# Fitting a nanobody to the strands and loops of YbgC

How can a binder grip a surface where greasy and polar side chains lie side by side? This site on the Legionella acyl-CoA thioester hydrolase YbgC mixes leucine, valine and aromatic rings with asparagine and threonine along its strands, beside loops carrying charged groups.

Target sequence: MTNLHHFNLRVYTEDTDMMGIVYHANYLHFFERARTEMIRASGLSLSKLATYDCHFAIHNVKLRYLAPARLDDLLTVVSKITEQTSCSFTFEQILYNQDSKQLCHGLIQVVTIDGRMKPKRIPKNLFEVEV

Starting nanobody (VHH): QVQLQESGGGLVQPGGSLRLSCAASGFDIRKSFMSWVRQAPGEGREWVSSISGGDDIIYYADSVKGRFTIARDNVKNTLYLLMDSLKSDDTAVYYCAKWNQTVYPSGQYKYWGQGTQVTVSS

Computed backbone of the complex, before any changes:
Amino acid sequence: MTNLHHFNLRVYTEDTDMMGIVYHANYLHFFERARTEMIRASGLSLSKLATYDCHFAIHNVKLRYLAPARLDDLLTVVSKITEQTSCSFTFEQILYNQDSKQLCHGLIQVVTIDGRMKPKRIPKNLFEVEV
Amino acid sequence: QVQLQESGGGLVQPGGSLRLSCAASGFDIRKSFMSWVRQAPGEGREWVSSISGGDDIIYYADSVKGRFTIARDNVKNTLYLLMDSLKSDDTAVYYCAKWNQTVYPSGQYKYWGQGTQVTVSS
């Protein structure tokens, strides 16, 4: 079992500016996809969690842009939970290129809420996956 | 051809120390996401530690943090796991593994060594 998750993606023209460089806001999309797939790897999904009236909201984001991602790069988001409460998770997410060079570092705090925007408890092992 | 060969396992008493080695060939360990994974008898695989290529970003499982140290010797193309303060729960076969980024959709640890046995018993 592990709580360290890898998600691969390719940079397409839709992700870039006219110079073929990934627009800074799109790194958040890459990180969100990675968190979504981490839940899927645990046997759930965002839509299934919604049937249990369980939803995620972003509380805080800190990004550091270290080097650009470029058109056609093959990227990996490595995600790990660094802090957890009964209704929140802090993710450390690091984006690497095909040469394993670090491009972007993110700290993302997510809270779990119900449909009335109130805190909701979730299992501690939600993001653990088989190795 | 990618190959990984672990060594350095053995029998130790609780509180003891071991250094595991993983000799890599067929690729540059400096550019690779490398991991140690262990498997106790009758248990599933448990991720232990990883080191990224390039900038040496290091990750530890909570169960080993503060006791184990991952390191890499780029000249020898060799990955290490320095294990201190060993406990009976650390008894397992320890594998060195290389992440394969090109496997769709999430990749996987495609390349594994044969493993080296670590036994912690009184």

All structures and binding effects here are predicted by a model, and experiments might disagree. Each candidate in this ranked series is compared with the parent, the best design so far. Numbering runs sequentially along each chain, without an antibody scheme, and residues belong to the binder unless marked as the target's.

## S50R

What happens when a small CDR2 serine becomes arginine?

Result: S50R is predicted to impair binding severely. Serine only grazes target L4, and the arginine candidate cannot be placed reliably. A long, charged side chain may not fit beside that leucine.

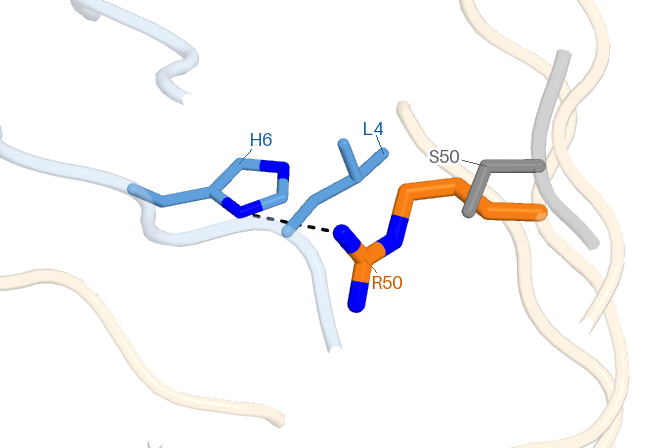
S50R near target L4 and H6, with the old side chain gray, the new one orange and target residues blue. These views use one predicted model apiece and draw its polar contacts as dashes; the text goes by what most predictions agree on, which may be fewer bonds.

## I57L

Does moving a side-chain branch in CDR2 matter?

Result: I57L is expected to hurt. Isoleucine rests against target Q102, whereas leucine meets target I94. V103 gains contact with target L9, but W47 loses target K80, suggesting that shape matters even at equal size.

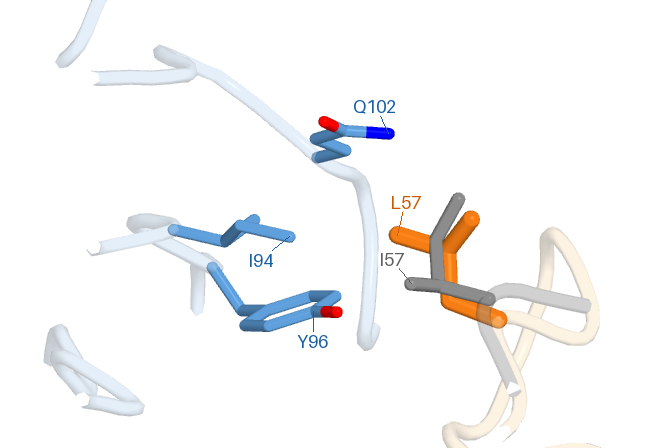
I57L with target I94, Y96 and Q102.

## Y59I

How does isoleucine compare with this CDR2 tyrosine?

Result: Y59I is far inferior by the score. Tyrosine covers target L4 and V78 and hydrogen-bonds to target Y96. Isoleucine lacks both ring and hydroxyl, which may explain why no dependable binding arrangement emerges.

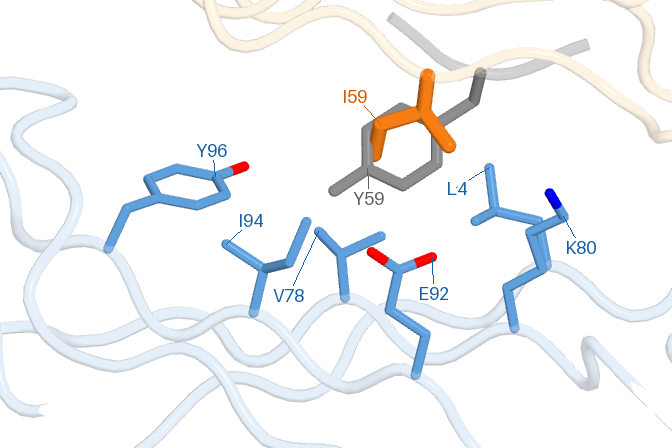
Y59I amid target residues including L4, V78 and Y96.

## Q101Y

What if a CDR3 glutamine becomes aromatic?

Result: Q101Y is expected to hurt badly. Glutamine lies against target L74 and hydrogen-bonds to its backbone and to target T76. Tyrosine leaves the binder's placement uncertain, perhaps because its ring is too bulky.

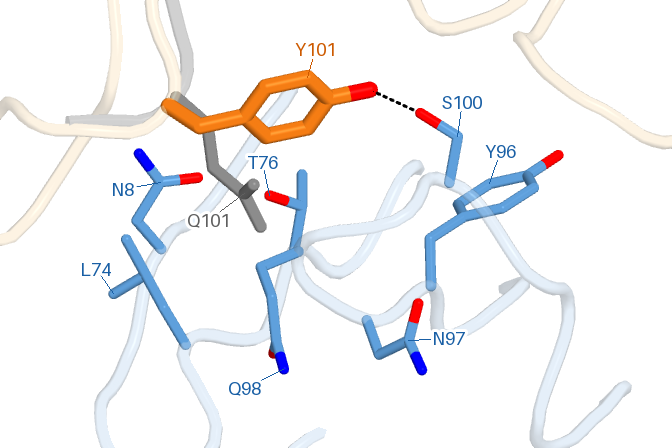
Q101Y near target N8, L74 and T76.

## G53A

What does one added methyl group do in CDR2?

Result: G53A is predicted to impair binding sharply. Glycine brushes target S100, and alanine yields no trustworthy complex. So light a contact explains little, though the loop may need glycine's backbone freedom.

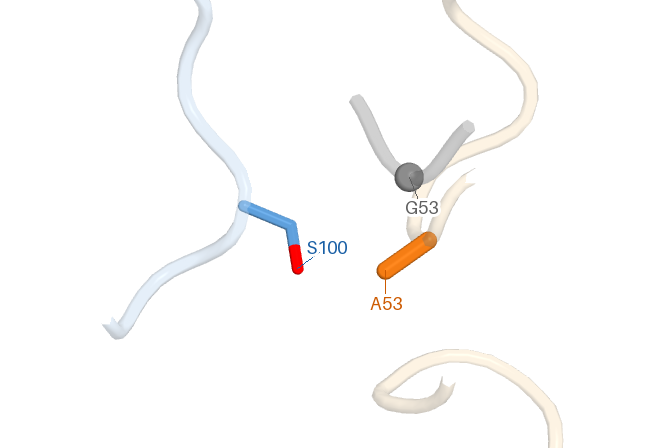
G53A beside target S100.

## Q101P

How does proline fare in place of the CDR3 glutamine?

Result: Q101P is predicted to improve binding, and this candidate becomes the parent. Proline keeps the packing against target L74 but gives up both hydrogen bonds. Its compact ring may set a useful loop shape.

Elsewhere, G53 and Y60 gain backbone hydrogen bonds to target S100 and K80, respectively. K31 trades its bond to target S100 for contact with target D99, while R45 and W47 lose their backbone bonds to target M1.

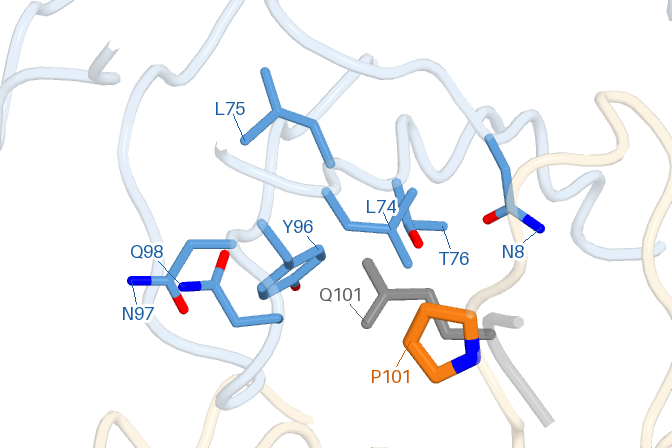
Q101P near target N8, L74 and T76.

## T102V

With P101 in place, what if the neighboring threonine swaps its hydroxyl for a methyl?

Result: By the score, T102V is greatly inferior. Threonine only skims target N8 and L74, yet the valine candidate has no convincing placement. Since the shapes are similar, the hydroxyl probably matters.

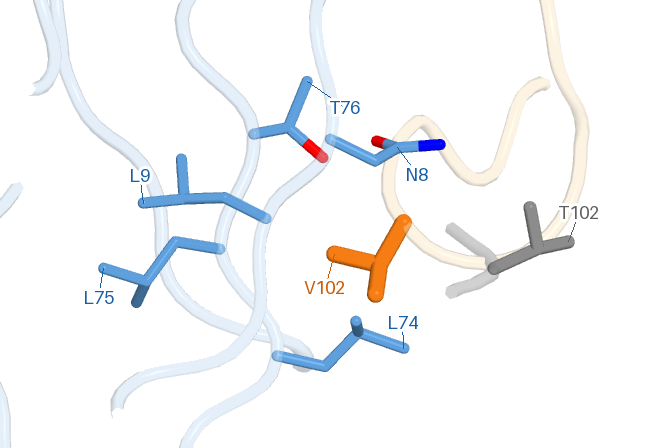
T102V overlaid on the parent's pose, near target N8, L74 and T76.

## Y109D

What follows when a CDR3 tyrosine becomes aspartate?

Result: Y109D is expected to hurt greatly. Tyrosine both presses against target H6 and hydrogen-bonds to it. Aspartate, short and lacking a ring, makes no lasting target contact, and several contacts shift elsewhere.

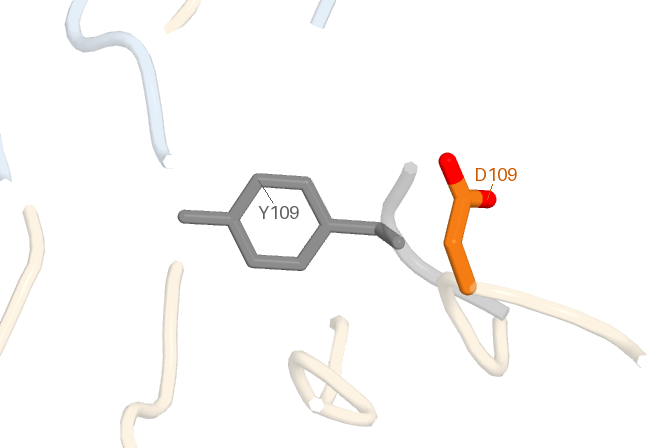
Y109D with the parent overlaid on the new pose and no target residue close enough to draw.

## F33Q

What is the effect of exchanging a CDR1 ring for a polar amide?

Result: F33Q comes out far inferior by the score. Phenylalanine nestles among target L4, H6, V78 and Y96, while the glutamine candidate cannot be positioned with confidence. A flexible amide is probably a poor match for this largely hydrophobic patch.

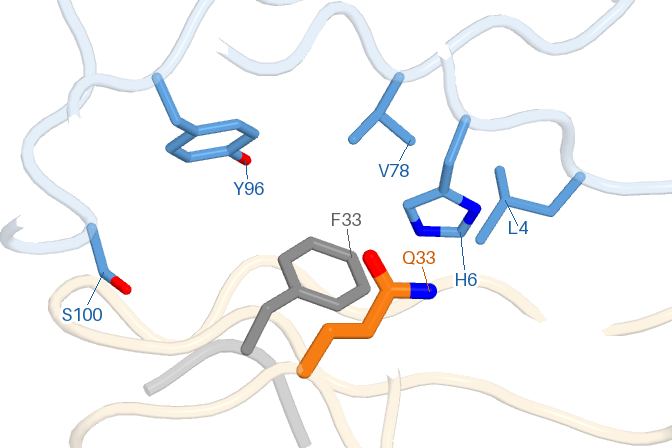
F33Q among target L4, H6, V78 and Y96.

## T102Y

How does a hydroxyl on a large ring compare with threonine's in CDR3?

Result: T102Y is predicted to impair binding heavily. Tyrosine turns a glancing contact with target L74 into packing, and P101 gains a backbone bond to target N8. However, Y104 and D55 lose hydrogen bonds to target N8 and Q102, respectively, and K65 approaches the like-charged target K80. The bulk may displace the binder.

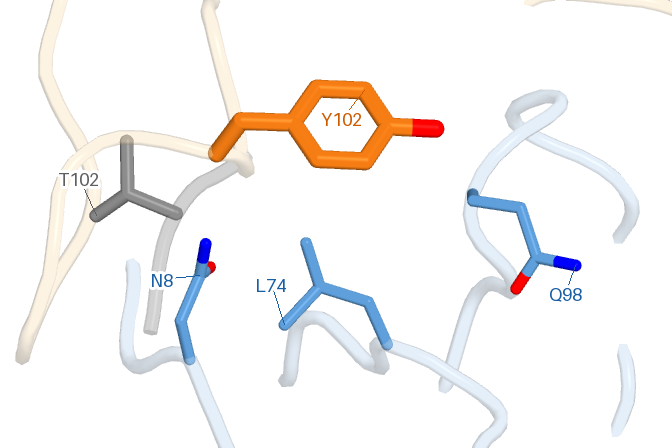
T102Y near target N8, L74 and Q98.

## Y109M

What does a flexible, nonpolar side chain do at position 109?

Result: Y109M is expected to hurt substantially. Where tyrosine holds target H6, methionine leaves the complex poorly defined. Hydrophobicity alone seems no substitute for the ring and its hydroxyl.

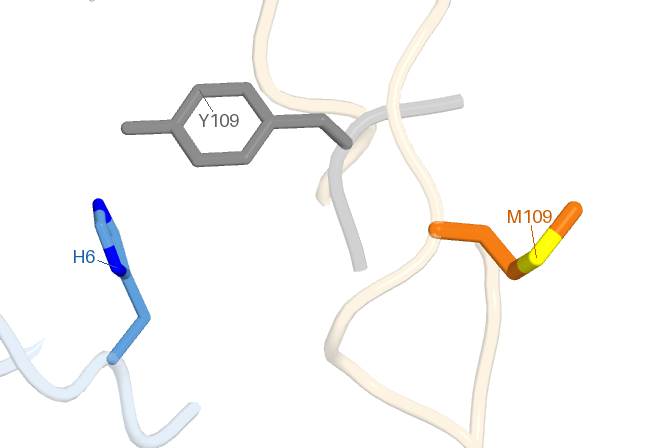
Y109M overlaid on the parent's pose, beside target H6.

## P105L

What happens when this CDR3 proline becomes leucine?

Result: The mutation is predicted to impair binding. Proline sits against target F7, and its backbone hydrogen-bonds to that of target N8. Leucine keeps neither interaction and merely brushes that asparagine, while G53 and Y60 lose their backbone bonds to the target. Proline's rigidity may align the loop with the target strand.

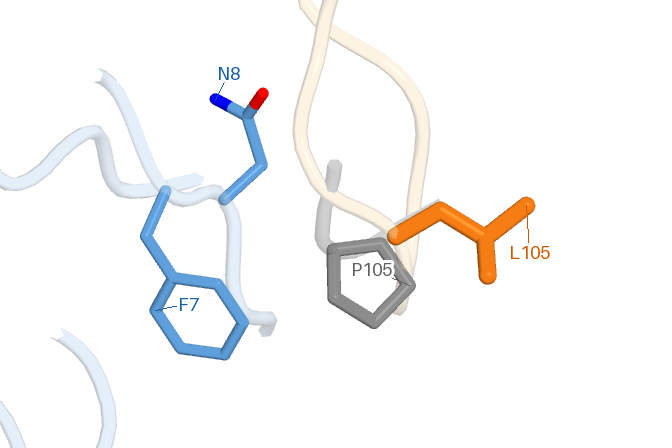
P105L with target F7 and N8.

## P105Y

How does an aromatic side chain fare at the same position?

Result: P105Y is inferior to the parent by the score. Tyrosine gives up proline's hold on target F7 and only grazes target N8. T102 and G107 gain backbone hydrogen bonds to that asparagine, but K31, G53 and I57 lose contacts. As with leucine, extra size apparently cannot make up for proline's geometry.

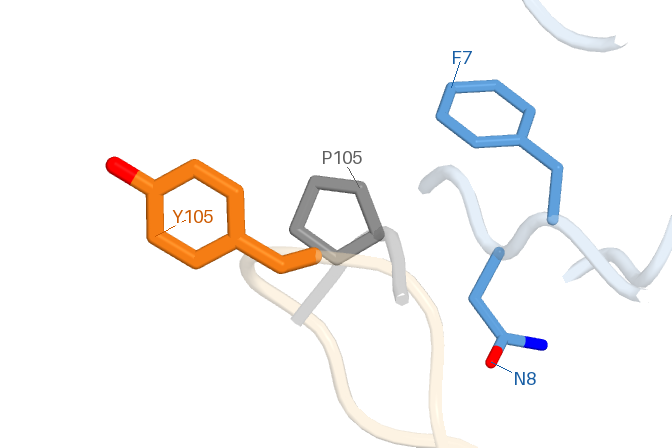
P105Y with target F7 and N8.

## S52E

What if a CDR2 serine becomes a longer, acidic residue?

Result: S52E is predicted to impair binding drastically. Serine tucks against target Y96, whereas glutamate gives no reliable arrangement. Its length and charge may both be hard to accommodate beside the ring.

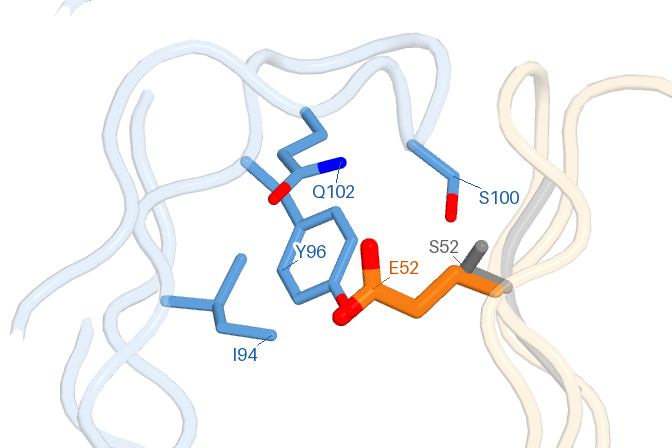
S52E overlaid on the parent's pose, near target I94, Y96, S100 and Q102.

## Y109Q

How does a neutral amide compare with the tyrosine at position 109?

Result: By the score, Y109Q is much inferior. Glutamine can form hydrogen bonds in principle, yet without tyrosine on target H6 the binder's position is in doubt. Together with aspartate and methionine, this suggests a need for an aromatic ring, perhaps with its hydroxyl.

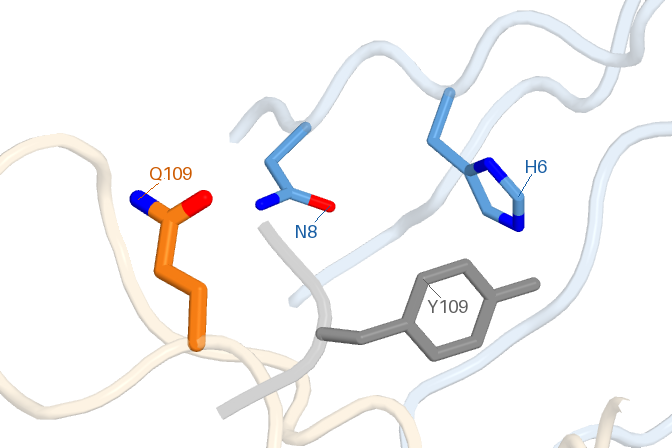
Y109Q overlaid on the parent's pose, near target H6 and N8.

## S52N

What does asparagine do in place of the serine at position 52?

Result: S52N is expected to hurt. Asparagine retains serine's contact with target Y96 and adds a hydrogen bond to the backbone of target S100. K31 and D55 also gain bonds, but F33 parts from target Y96 and G53 loses its bond to target S100. Even modest extra bulk here may disturb the neighbors.

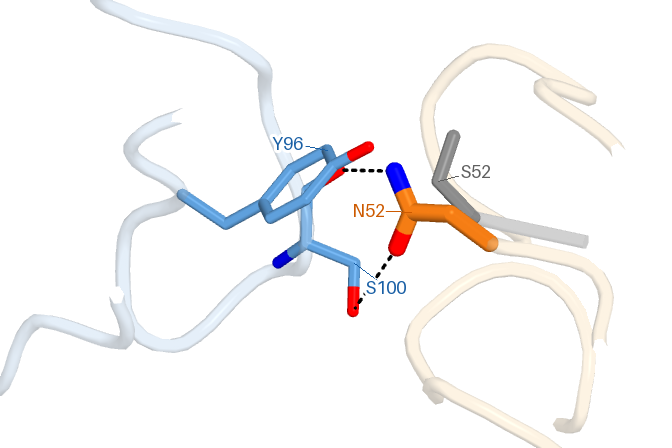
S52N with target Y96 and S100.

## W99L

What follows when a CDR3 tryptophan becomes leucine?

Result: This mutation is predicted to impair binding severely. Tryptophan spans target H6, N8 and T76 and hydrogen-bonds to the last of these. Leucine offers neither the broad face nor a side-chain donor, which may be why no credible complex emerges.

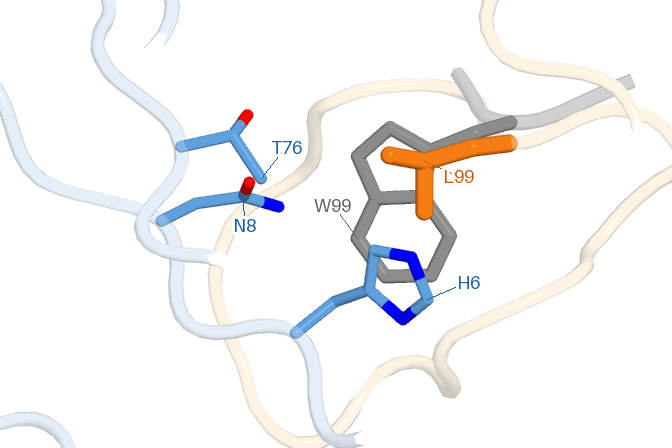
W99L near target H6, N8 and T76.

## G54I

What happens when the CDR2 glycine at position 54 becomes a branched hydrophobic residue?

Result: G54I is expected to help, and it is carried forward alongside Q101P. Glycine only skims target S100, whereas isoleucine lies against target K101, plausibly using the hydrocarbon stretch of that lysine. Framework E46 also gains contact with target M1.

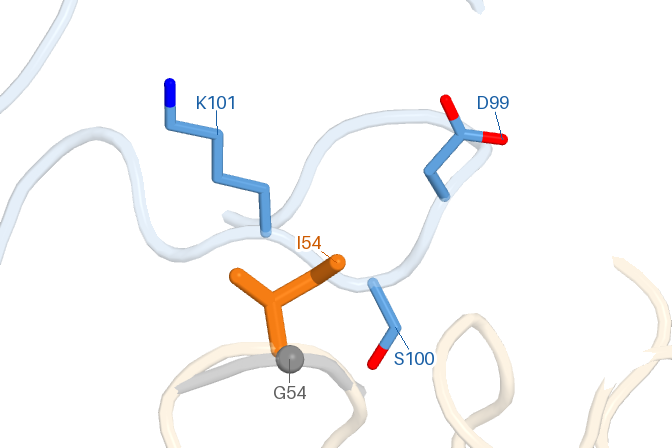
G54I near target D99, S100 and K101.

## The design with G54I and Q101P

The best design overall carries G54I and Q101P. It is far superior to the start by the score, although its interface is predicted with only moderate confidence.

Final nanobody: QVQLQESGGGLVQPGGSLRLSCAASGFDIRKSFMSWVRQAPGEGREWVSSISGIDDIIYYADSVKGRFTIARDNVKNTLYLLMDSLKSDDTAVYYCAKWNPTVYPSGQYKYWGQGTQVTVSS

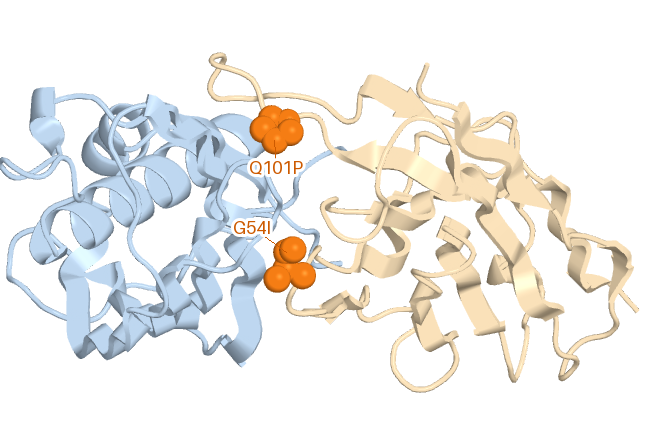
The whole final complex, with the target pale blue, the binder pale orange and the G54I and Q101P side chains as orange spheres.

## What this target wants from a binder

The predictions favor an aromatic core laid across the target's strands. F33 and Y59 cover the patch around target L4, V78 and Y96, while W99 and Y109 both meet target H6. Three of these four also make side-chain hydrogen bonds, which suits a mixed greasy and polar surface, and every nonaromatic replacement tried is expected to hurt badly. Framework V37, E46 and W47 add packing near the target's chain ends.

Around that core, loop shape appears to count. The predictions favor proline at 101 against target L74, proline at 105 against target F7, and glycine at 53. They prefer small hydroxyl-bearing residues at 50, 52 and 102, and isoleucine at 54 and 57, facing target K101 and Q102.

By the same predictions, the things to avoid are stripping rings from the core, adding bulk or charge at 50 and 52, enlarging G53, and replacing T102 or P105. A new hydrogen bond is not enough reason to keep a mutation: S52N adds one and is expected to hurt, while Q101P gives up glutamine's and is expected to help.